The target is an ABC transporter from Bifidobacterium, possibly a single domain of it.

Target sequence: MISKIALISERSMRDLVYADDGSGESNIDFLFNMQTPEGRPWPHELTVHVEIRPEKAPNDSEPVFSADVCYAVAFSGEKVSDKLTPEMLADLWPYVRPELVVQLRRYDLSSAILPLSIGFEAGGHR

Starting minibinder sequence: SKEEEEEEAARRLWEFILSLMRRAAARLERGEPEAEIEGEFEYVDPDDGRVVVIDVVVVAVAAPPDANGIVIFDGLRVRLHVRRR

Folding the sequences together gives this model.
């Protein structure tokens, strides 16, 4: 169970060279990494990286959207290893997803990019 | 409501992704240096009634064992290929 969580850094960008095609065909890549750095006040730091590309874009092309978010995390209860487990990520996702939705809204890239975005009302109502 | 349908589909998608992650992790725990699990998820978009198909690939990579012989994950990658049918 998460006892403490704090966002410690975020970055995002949108590349206008590769325009959103609006069709909803895309590749979304997530990379999750958890570190237990020495000398830091909290025991764990989760980094989430996401990149989004149109379906036909080469893998080495620039993404239409990319974001990095980093959280400092403490877990309570019996021990936690320094491994990232599916259960830890399940606990973290409710904090991560809303942040990514916020960042997409900043770039007017709402629901066409994150499947099942509850923020697609912005696209449908705006 | 549409909002309830979207929230339910989002929960189902996340649970589906988690199930693939658990299968990948289990293979690493058995000693595989890398595990790749694929799956396909579908839902009906409540806004236009079209079927959205998501091909999911989960890749987990084992790091070298630590001093105690415990395998440490080097990272977890999830790819979603989203298309409409």
């Amino acid at each position: 169970m998460i006892s403490k969580i704090a966002l410690i850094s975020e970055r995002s960008m949108r590349d206008l060279v590769y325009a959103d095609d609006g069709s909803g065909e895309s590749n979304i890549d997530f990379l999750f990494n958890m570190q237990t750095p020495e000398g830091r006040p909290w025991p764990h730091e989760l980094t989430v990286h996401v990149e989004i590309r149109p379906e036909k874009a080469p893998n080495d092309s620039e993404p239409v959207f990319s974001a990095d978010v980093c959280y400092a995390v403490a877990f309570s209860g019996e021990k936690v290893s320094d491994k990232l487990t599916p259960e830890m990520l399940a606990d973290l996702w409710p904090y991560v997803r809303p942040e990514l939705v916020v960042q997409l809204r900043r770039y007017d890239l709402s629901s066409a990019i994150l499947p099942l975005s509850i923020g697609f009302e912005a696209g449908g109502h705006r | 409501s549409k909002e309830e349908e979207e929230e339910e589909a989002a929960r189902r998608l996340w649970e589906f992704i988690l199930s693939l992650m658990r299968r990948a992790a289990a293979r690493l725990e058995r000693g595989e240096p890398e595990a790749e699990i694929e799956g396909e998820f579908e839902y009906v978009d409540p806004d236009d009634g079209r079927v959205v198909v998501i091909d999911v690939v989960v890749v987990a990579v084992a790091a070298p064992p630590d001093a105690n012989g415990i395998v440490i994950f080097d990272g977890l990658r999830v790819r979603l290929h989203v298309r409409r049918r």

All structures and binding outcomes here are computed predictions, with no experimental measurement behind them.

## Trial 1: G75R

Binder Gly75, in the third strand, only grazes target Phe32 and Asn33. From what the model says, G75R likely has no effect on binding, so the starting design remains the current lead. The arginine rests against target Leu31, while binder Ile54 loses contact with target Pro115. There appears to be room for a long side chain here, but little reward.

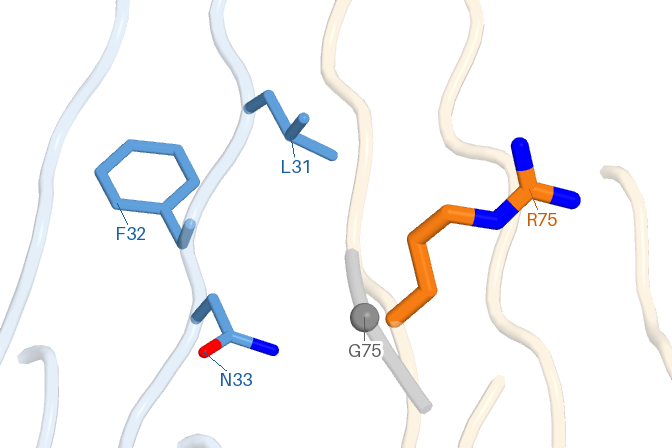
G75R near target Leu31, Phe32 and Asn33, with the old side chain gray, the new one orange and target residues blue. Only one of the repeated predictions is pictured each time, with dashes for its possible hydrogen bonds; the description keeps to bonds found in a majority of the models.

## Trial 2: R77L

Binder Arg77, in the same strand, lies against target Leu31. Here R77L keeps predicted binding steady and is not adopted. The leucine touches target Asp29 instead, suggesting that neither the positive charge nor the Leu31 contact is essential.

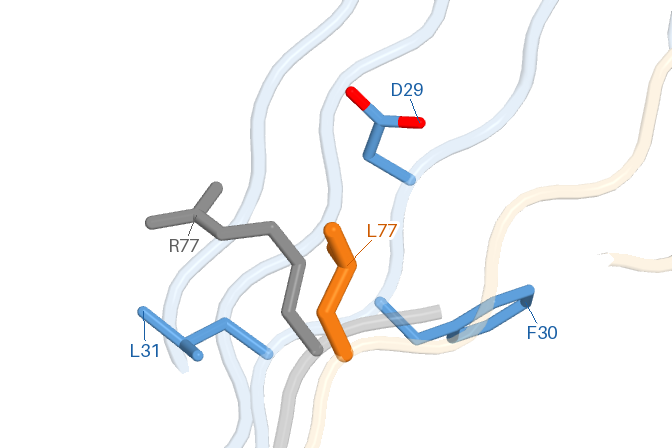
R77L with target Asp29, Phe30 and Leu31.

## Trial 3: L13H

Leu13, in the binder's first helix, sits against target Pro115 and Leu116. L13H is expected to lower affinity for the target and is set aside. Histidine keeps both contacts and hydrogen-bonds to the Leu116 backbone, while binder Ile17 replaces Ile54 against Pro115. The new bond probably does not repay the cost of putting a polar ring against a nonpolar patch.

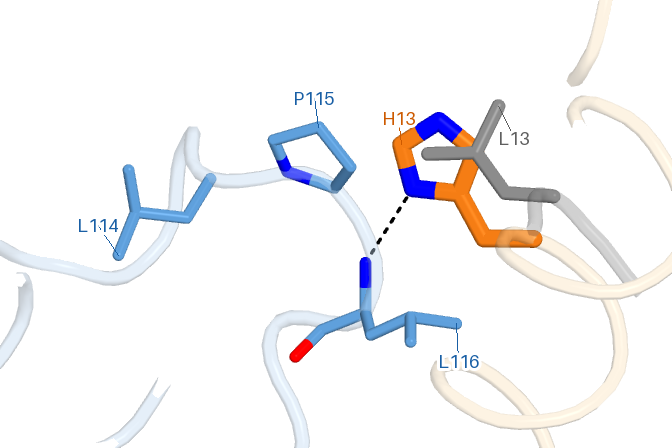
L13H with target Leu114, Pro115 and Leu116.

## Trial 4: E6A

Binder Glu6, early in that helix, brushes target Ser117 and Ile118. The E6A variant is predicted to associate more readily than the current lead, and takes its place. Alanine makes no lasting contact with the target, so the contacts do not explain the gain. It may favor the helix, or spare a charge from lying near a nonpolar surface.

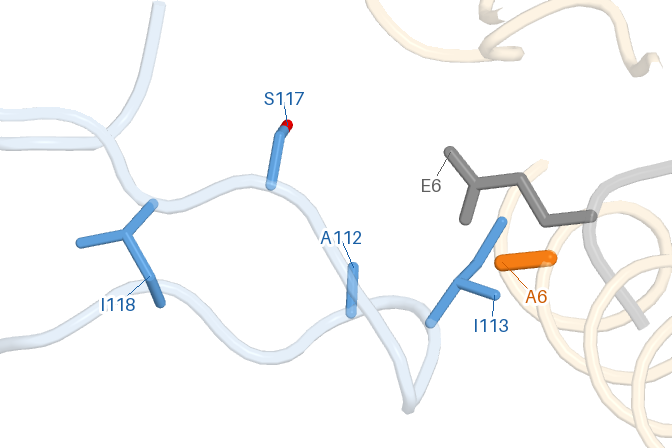
E6A with target Ala112, Ile113, Ser117 and Ile118.

## Trial 5: G75N

In the current lead, binder Gly75 just reaches target Phe32. The model suggests that G75N has no real effect on binding, and glycine stays. Asparagine adds a hydrogen bond to target Asn33, which may simply replace bonds to water. Like arginine, it finds a contact here without an evident benefit.

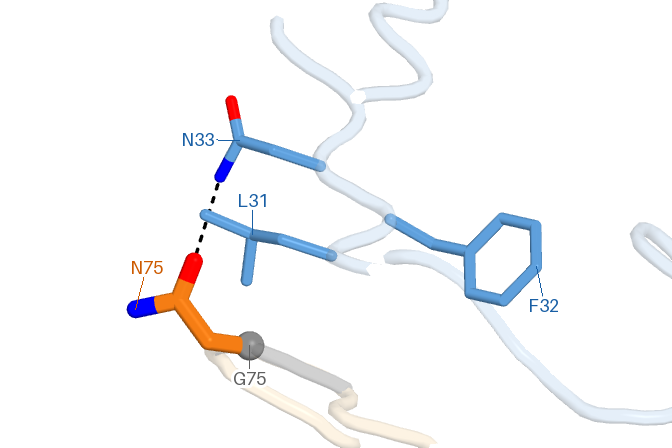
G75N with target Leu31, Phe32 and Asn33.

## Trial 6: V78G

Binder Val78, in the third strand, meets target Phe30 through both backbone hydrogen bonding and its side chain. Here V78G lowers predicted binding and is dropped. Glycine keeps the backbone pairing but loses the side-chain contact, and binder Met21 now touches target Phe30 and Phe32. That seems a poor substitute for valine, which both covers the aromatic ring and favors a strand conformation.

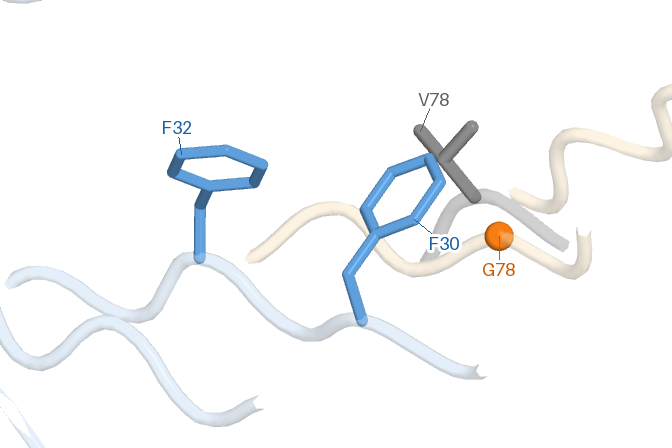
V78G with target Phe30 and Phe32.

## Trial 7: L80R

Further along the strand, binder Leu80 pairs with the backbone of target Ile28 and nestles against Phe30 and Pro115. L80R is expected to lower affinity sharply and is not kept. The binder shifts, leaving the arginine only skimming target Gly24, Glu25 and Ser26.

Binder Ala10 gains contact with target Leu116, but binder Phe73, Leu76 and His81 lose interactions with target Leu84, Phe32 and Glu25, respectively. The nonpolar site probably cannot accommodate a long, charged side chain.

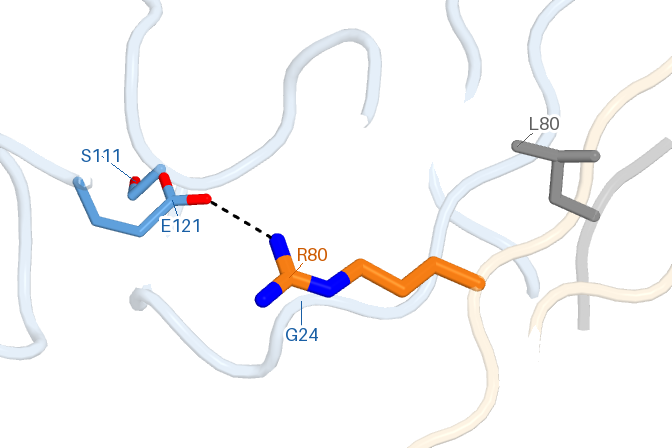
L80R with target Gly24, Ser111 and Glu121, the old binder laid onto the new pose.

## Trial 8: L76A

Binder Leu76 pairs with the backbone of target Phe32 and lies against its side chain. The L76A variant is predicted to associate less readily than the current lead, so leucine stays. Backbone pairing survives, but alanine no longer covers Phe32, which binder Met21 now contacts. As at position 78, the strand appears to need nonpolar bulk as well as hydrogen bonds.

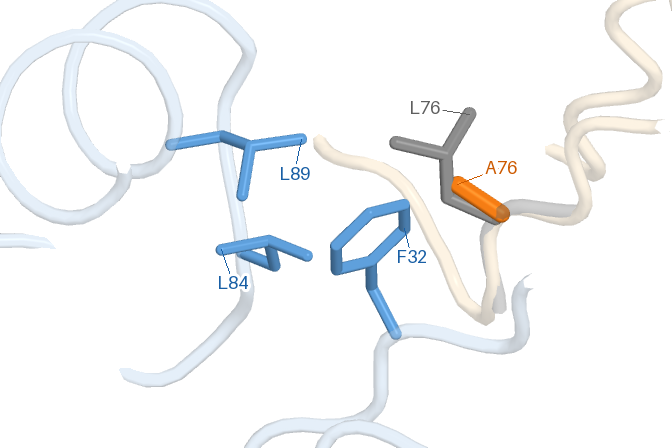
L76A with target Phe32, Leu84 and Leu89.

## Trial 9: I17M

Ile17, in the binder's first helix, has no consistent contact with the target. According to the model, I17M likely leaves binding unchanged, and it is not carried forward. Methionine just reaches target Phe30, probably too lightly to matter.

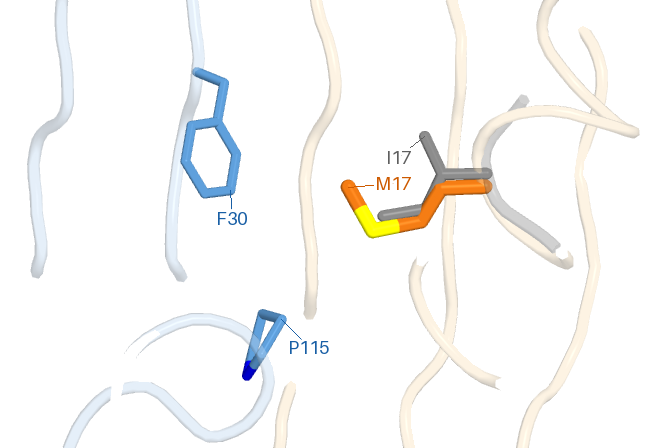
I17M with target Phe30 and Pro115.

## Trial 10: R22M

Arg22, later in that helix, forms a salt bridge with target Glu87. Here R22M lowers computed binding and is set aside. Methionine leans on target Pro86 but cannot pair with the glutamate. A nonpolar side chain may be ill suited beside this charge, though this trial cannot separate that cost from the loss of the bridge.

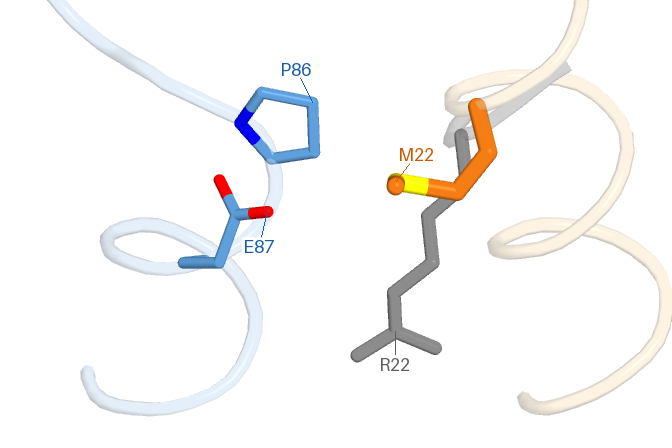
R22M with target Pro86 and Glu87.

## Trial 11: R77Q

Binder Arg77 still rests on target Leu31. R77Q is expected to leave affinity intact, and the current lead stands. Glutamine only brushes target Asp29 and Phe30, and binder Arg79 loses its salt bridge to Asp29. Together with the leucine result, this suggests that position 77 asks little of its side chain.

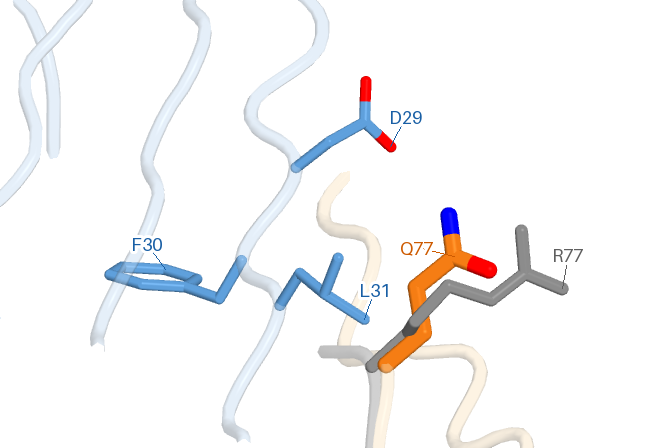
R77Q with target Asp29, Phe30 and Leu31.

## Trial 12: L80G

Binder Leu80 bonds to the backbone of target Ile28 while touching Phe30 and Pro115. The L80G variant is predicted to associate less readily than the current lead and is dropped. Glycine preserves the backbone pairing but gives up both side-chain contacts, and binder Val78 also loses its packing against Phe30. Emptying this site appears costly, though less so than placing arginine in it.

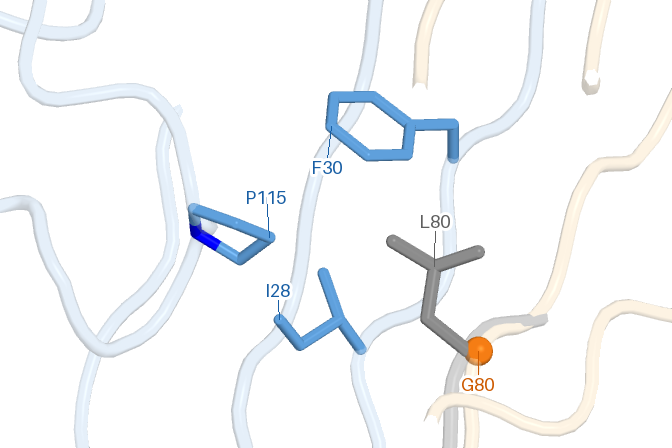
L80G with target Ile28, Phe30 and Pro115.

## Trial 13: I72A

Binder Ile72, in the loop before the third strand, lies against target Lys83. From what the model says, I72A likely enhances binding, and it joins E6A in the current lead. Alanine keeps the contact, and binder Ala63 now touches Lys83 too. The smaller side chain may let the binder's loop settle more closely around the lysine.

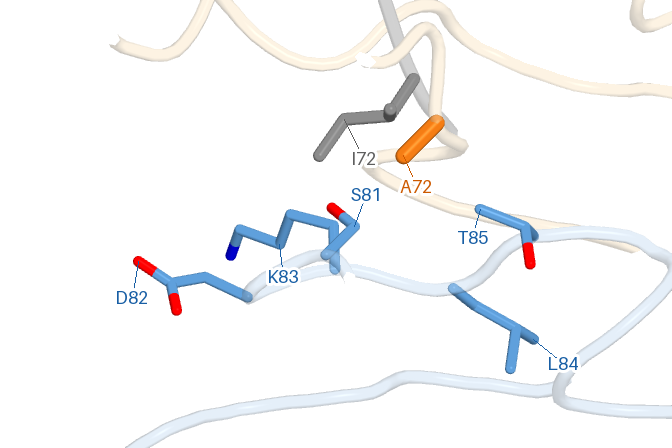
I72A with target Ser81, Asp82, Lys83, Leu84 and Thr85.

## Trial 14: R22N

In the current lead, binder Arg22 touches target Pro86 as well as forming its salt bridge with Glu87. Here R22N keeps predicted binding steady and is not adopted. Asparagine loses the bridge and only grazes Pro86. Binder Leu18, Met21 and Ala25 also lose their Pro86 contacts, while binder Asn68 gains one with target Lys79.

The contacts do not explain this tolerance. The bridge seems dispensable, so methionine's earlier penalty may reflect its nonpolar character, although it was tried in a different lead.

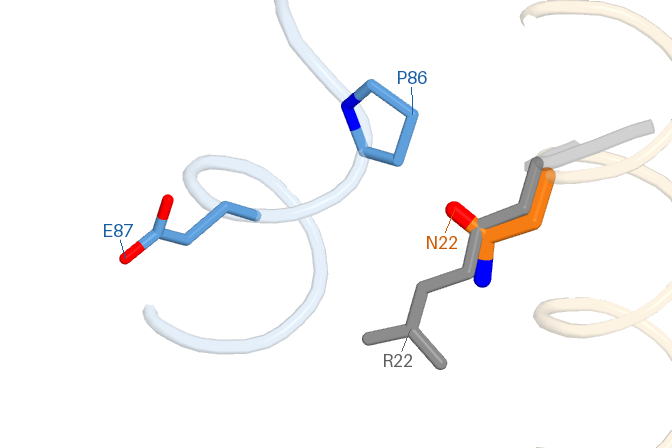
R22N with target Pro86 and Glu87.

## Trial 15: L80K

Binder Leu80 now lies against target Ile28 and Phe30, still pairing with the Ile28 backbone. L80K is expected to lower affinity greatly and is not kept. Lysine retains the backbone pairing and the Phe30 contact but loses side-chain contact with Ile28, while binder Val78 gains target Phe32. Such modest differences hardly account for the drop. As with arginine, the likely cost is a charge among nonpolar residues.

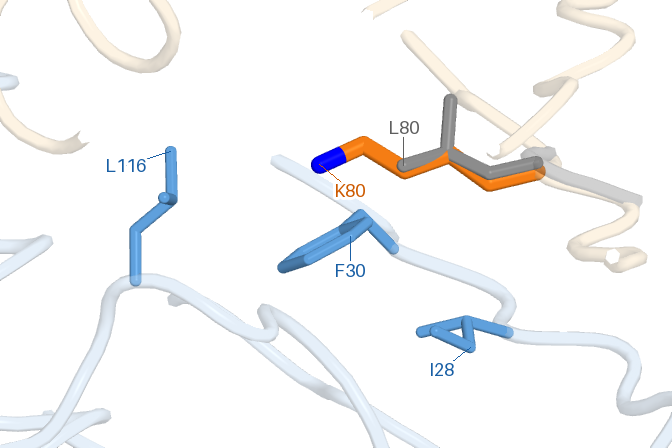
L80K with target Ile28, Phe30 and Leu116.

## Trial 16: W14F

Trp14, in the binder's first helix, rests against Leu89 and Trp93 of a target helix. The W14F variant is predicted to associate about as readily as the current lead, which keeps tryptophan. Phenylalanine holds both contacts and adds target Ala90. Elsewhere, binder His81 hydrogen-bonds to target Glu55, and binder Val82 touches target Pro115. Either aromatic ring seems able to cover this nonpolar surface.

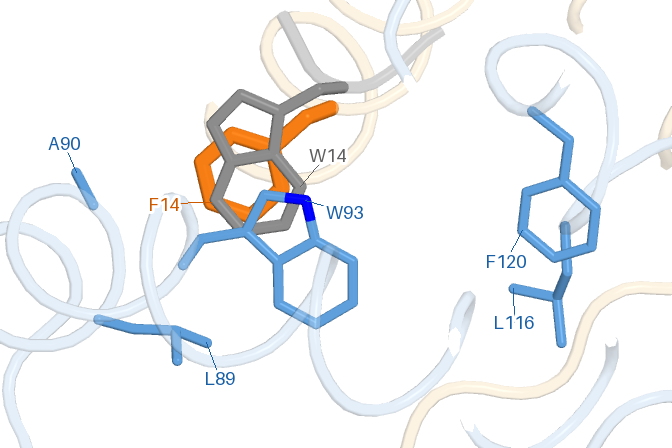
W14F with target Leu89, Ala90, Trp93, Leu116 and Phe120.

## Trial 17: L80P

Binder Leu80 supplies both backbone pairing with target Ile28 and side-chain contact with Ile28 and Phe30. The model indicates that L80P likely diminishes binding severely, so leucine stays. Proline touches target Ile28, Phe30 and Pro115, but it has no amide hydrogen, and the Ile28 pairing disappears.

Binder Val82 also loses its backbone pairing with target Ser26, and binder His81 its bond to target Glu25. Binder Tyr43 trades target Pro115 for Ile118, while binder Asn68 and Arg77 gain target Lys79 and Asp29, respectively. Nonpolar contact apparently cannot make up for a disrupted strand.

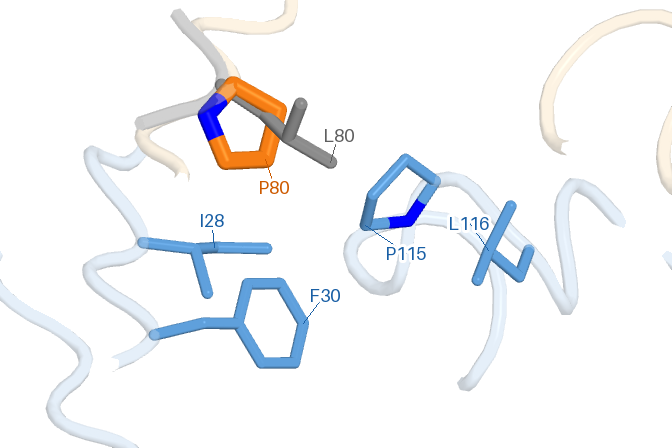
L80P with target Ile28, Phe30, Pro115 and Leu116.

## Trial 18: H81Y

Binder His81, in the third strand, hydrogen-bonds to target Glu25. Here H81Y keeps computed binding steady and is not carried forward. Tyrosine lies against target Asn27, and binder Arg84 picks up a backbone hydrogen bond with Glu25. Binder Val78 gains target Phe32, while binder Tyr43 loses target Pro115. The histidine's bond appears replaceable.

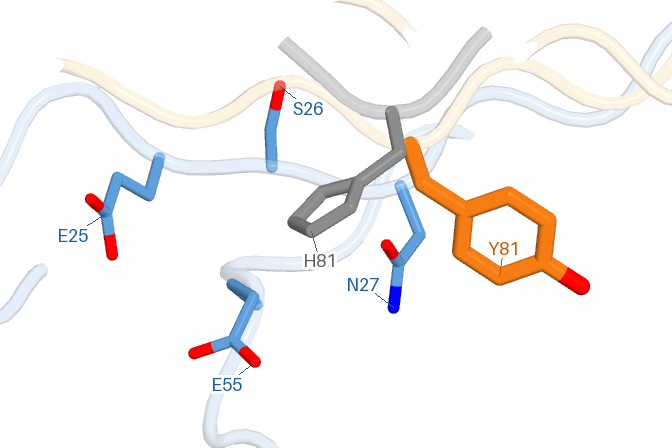
H81Y with target Glu25, Ser26, Asn27 and Glu55.

## Trial 19: R79N

Binder Arg79 lies against target Asp29 and forms a salt bridge with it. R79N is expected to leave affinity intact, and the current lead is unchanged. Asparagine hydrogen-bonds to target Asn27 and Asp29, while binder His81 gains a contact with Asn27 and a bond to target Glu55. Neutral polar interactions seem to serve as well as the charge pair.

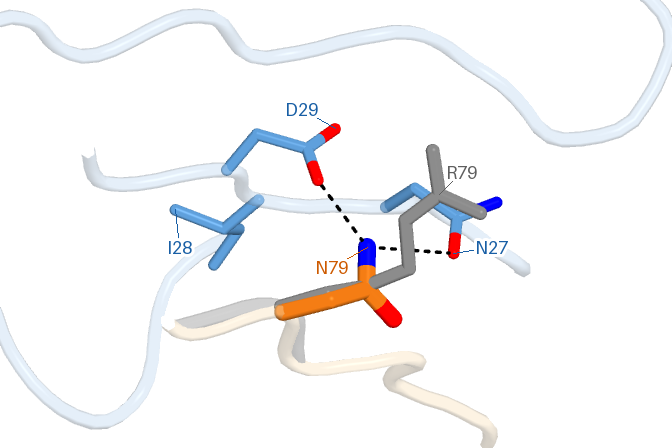
R79N with target Asn27, Ile28 and Asp29.

## What the target asks of a binder

The best design overall is E6A+I72A, predicted to bind far better than the starting design, with a confidently modelled interface.

Final sequence: SKEEEAEEAARRLWEFILSLMRRAAARLERGEPEAEIEGEFEYVDPDDGRVVVIDVVVVAVAAPPDANGIVAFDGLRVRLHVRRR

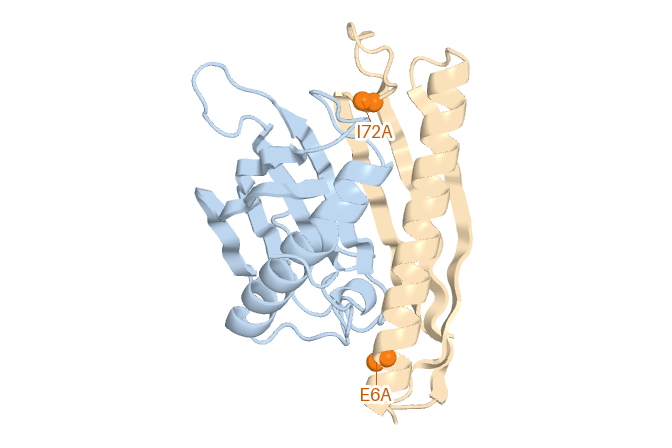
The whole final complex, with the target pale blue, the binder pale orange and side chains that differ from the start as orange spheres.

The predictions favor a binder strand that pairs with the target's own: binder Leu76, Val78, Leu80 and Val82 hydrogen-bond to the backbone of target Phe32, Phe30, Ile28 and Ser26, respectively. Positions 76, 78 and 80 do best with nonpolar side chains large enough to cover the target's hydrophobic residues. Leu80 appears especially demanding, as every replacement tried lowers predicted binding. The intervening positions, 75, 77, 79 and 81, accept all the changes tried, with no predicted gain.

On the binder's helix, the predictions favor leucine over histidine at 13, either tryptophan or phenylalanine at 14 against target Leu89 and Trp93, and a polar residue at 22 near target Glu87. Binder Leu18 and Met21 contact the same target helix, and binder Phe73 pairs with target Leu84, but these were not varied. At positions 6 and 72, small alanines are preferred to the original glutamate and isoleucine.

Above all, the predictions argue against a positive charge or proline at position 80, against stripping the side chains at 76, 78 or 80, and against trading a well-placed nonpolar residue for an extra hydrogen bond.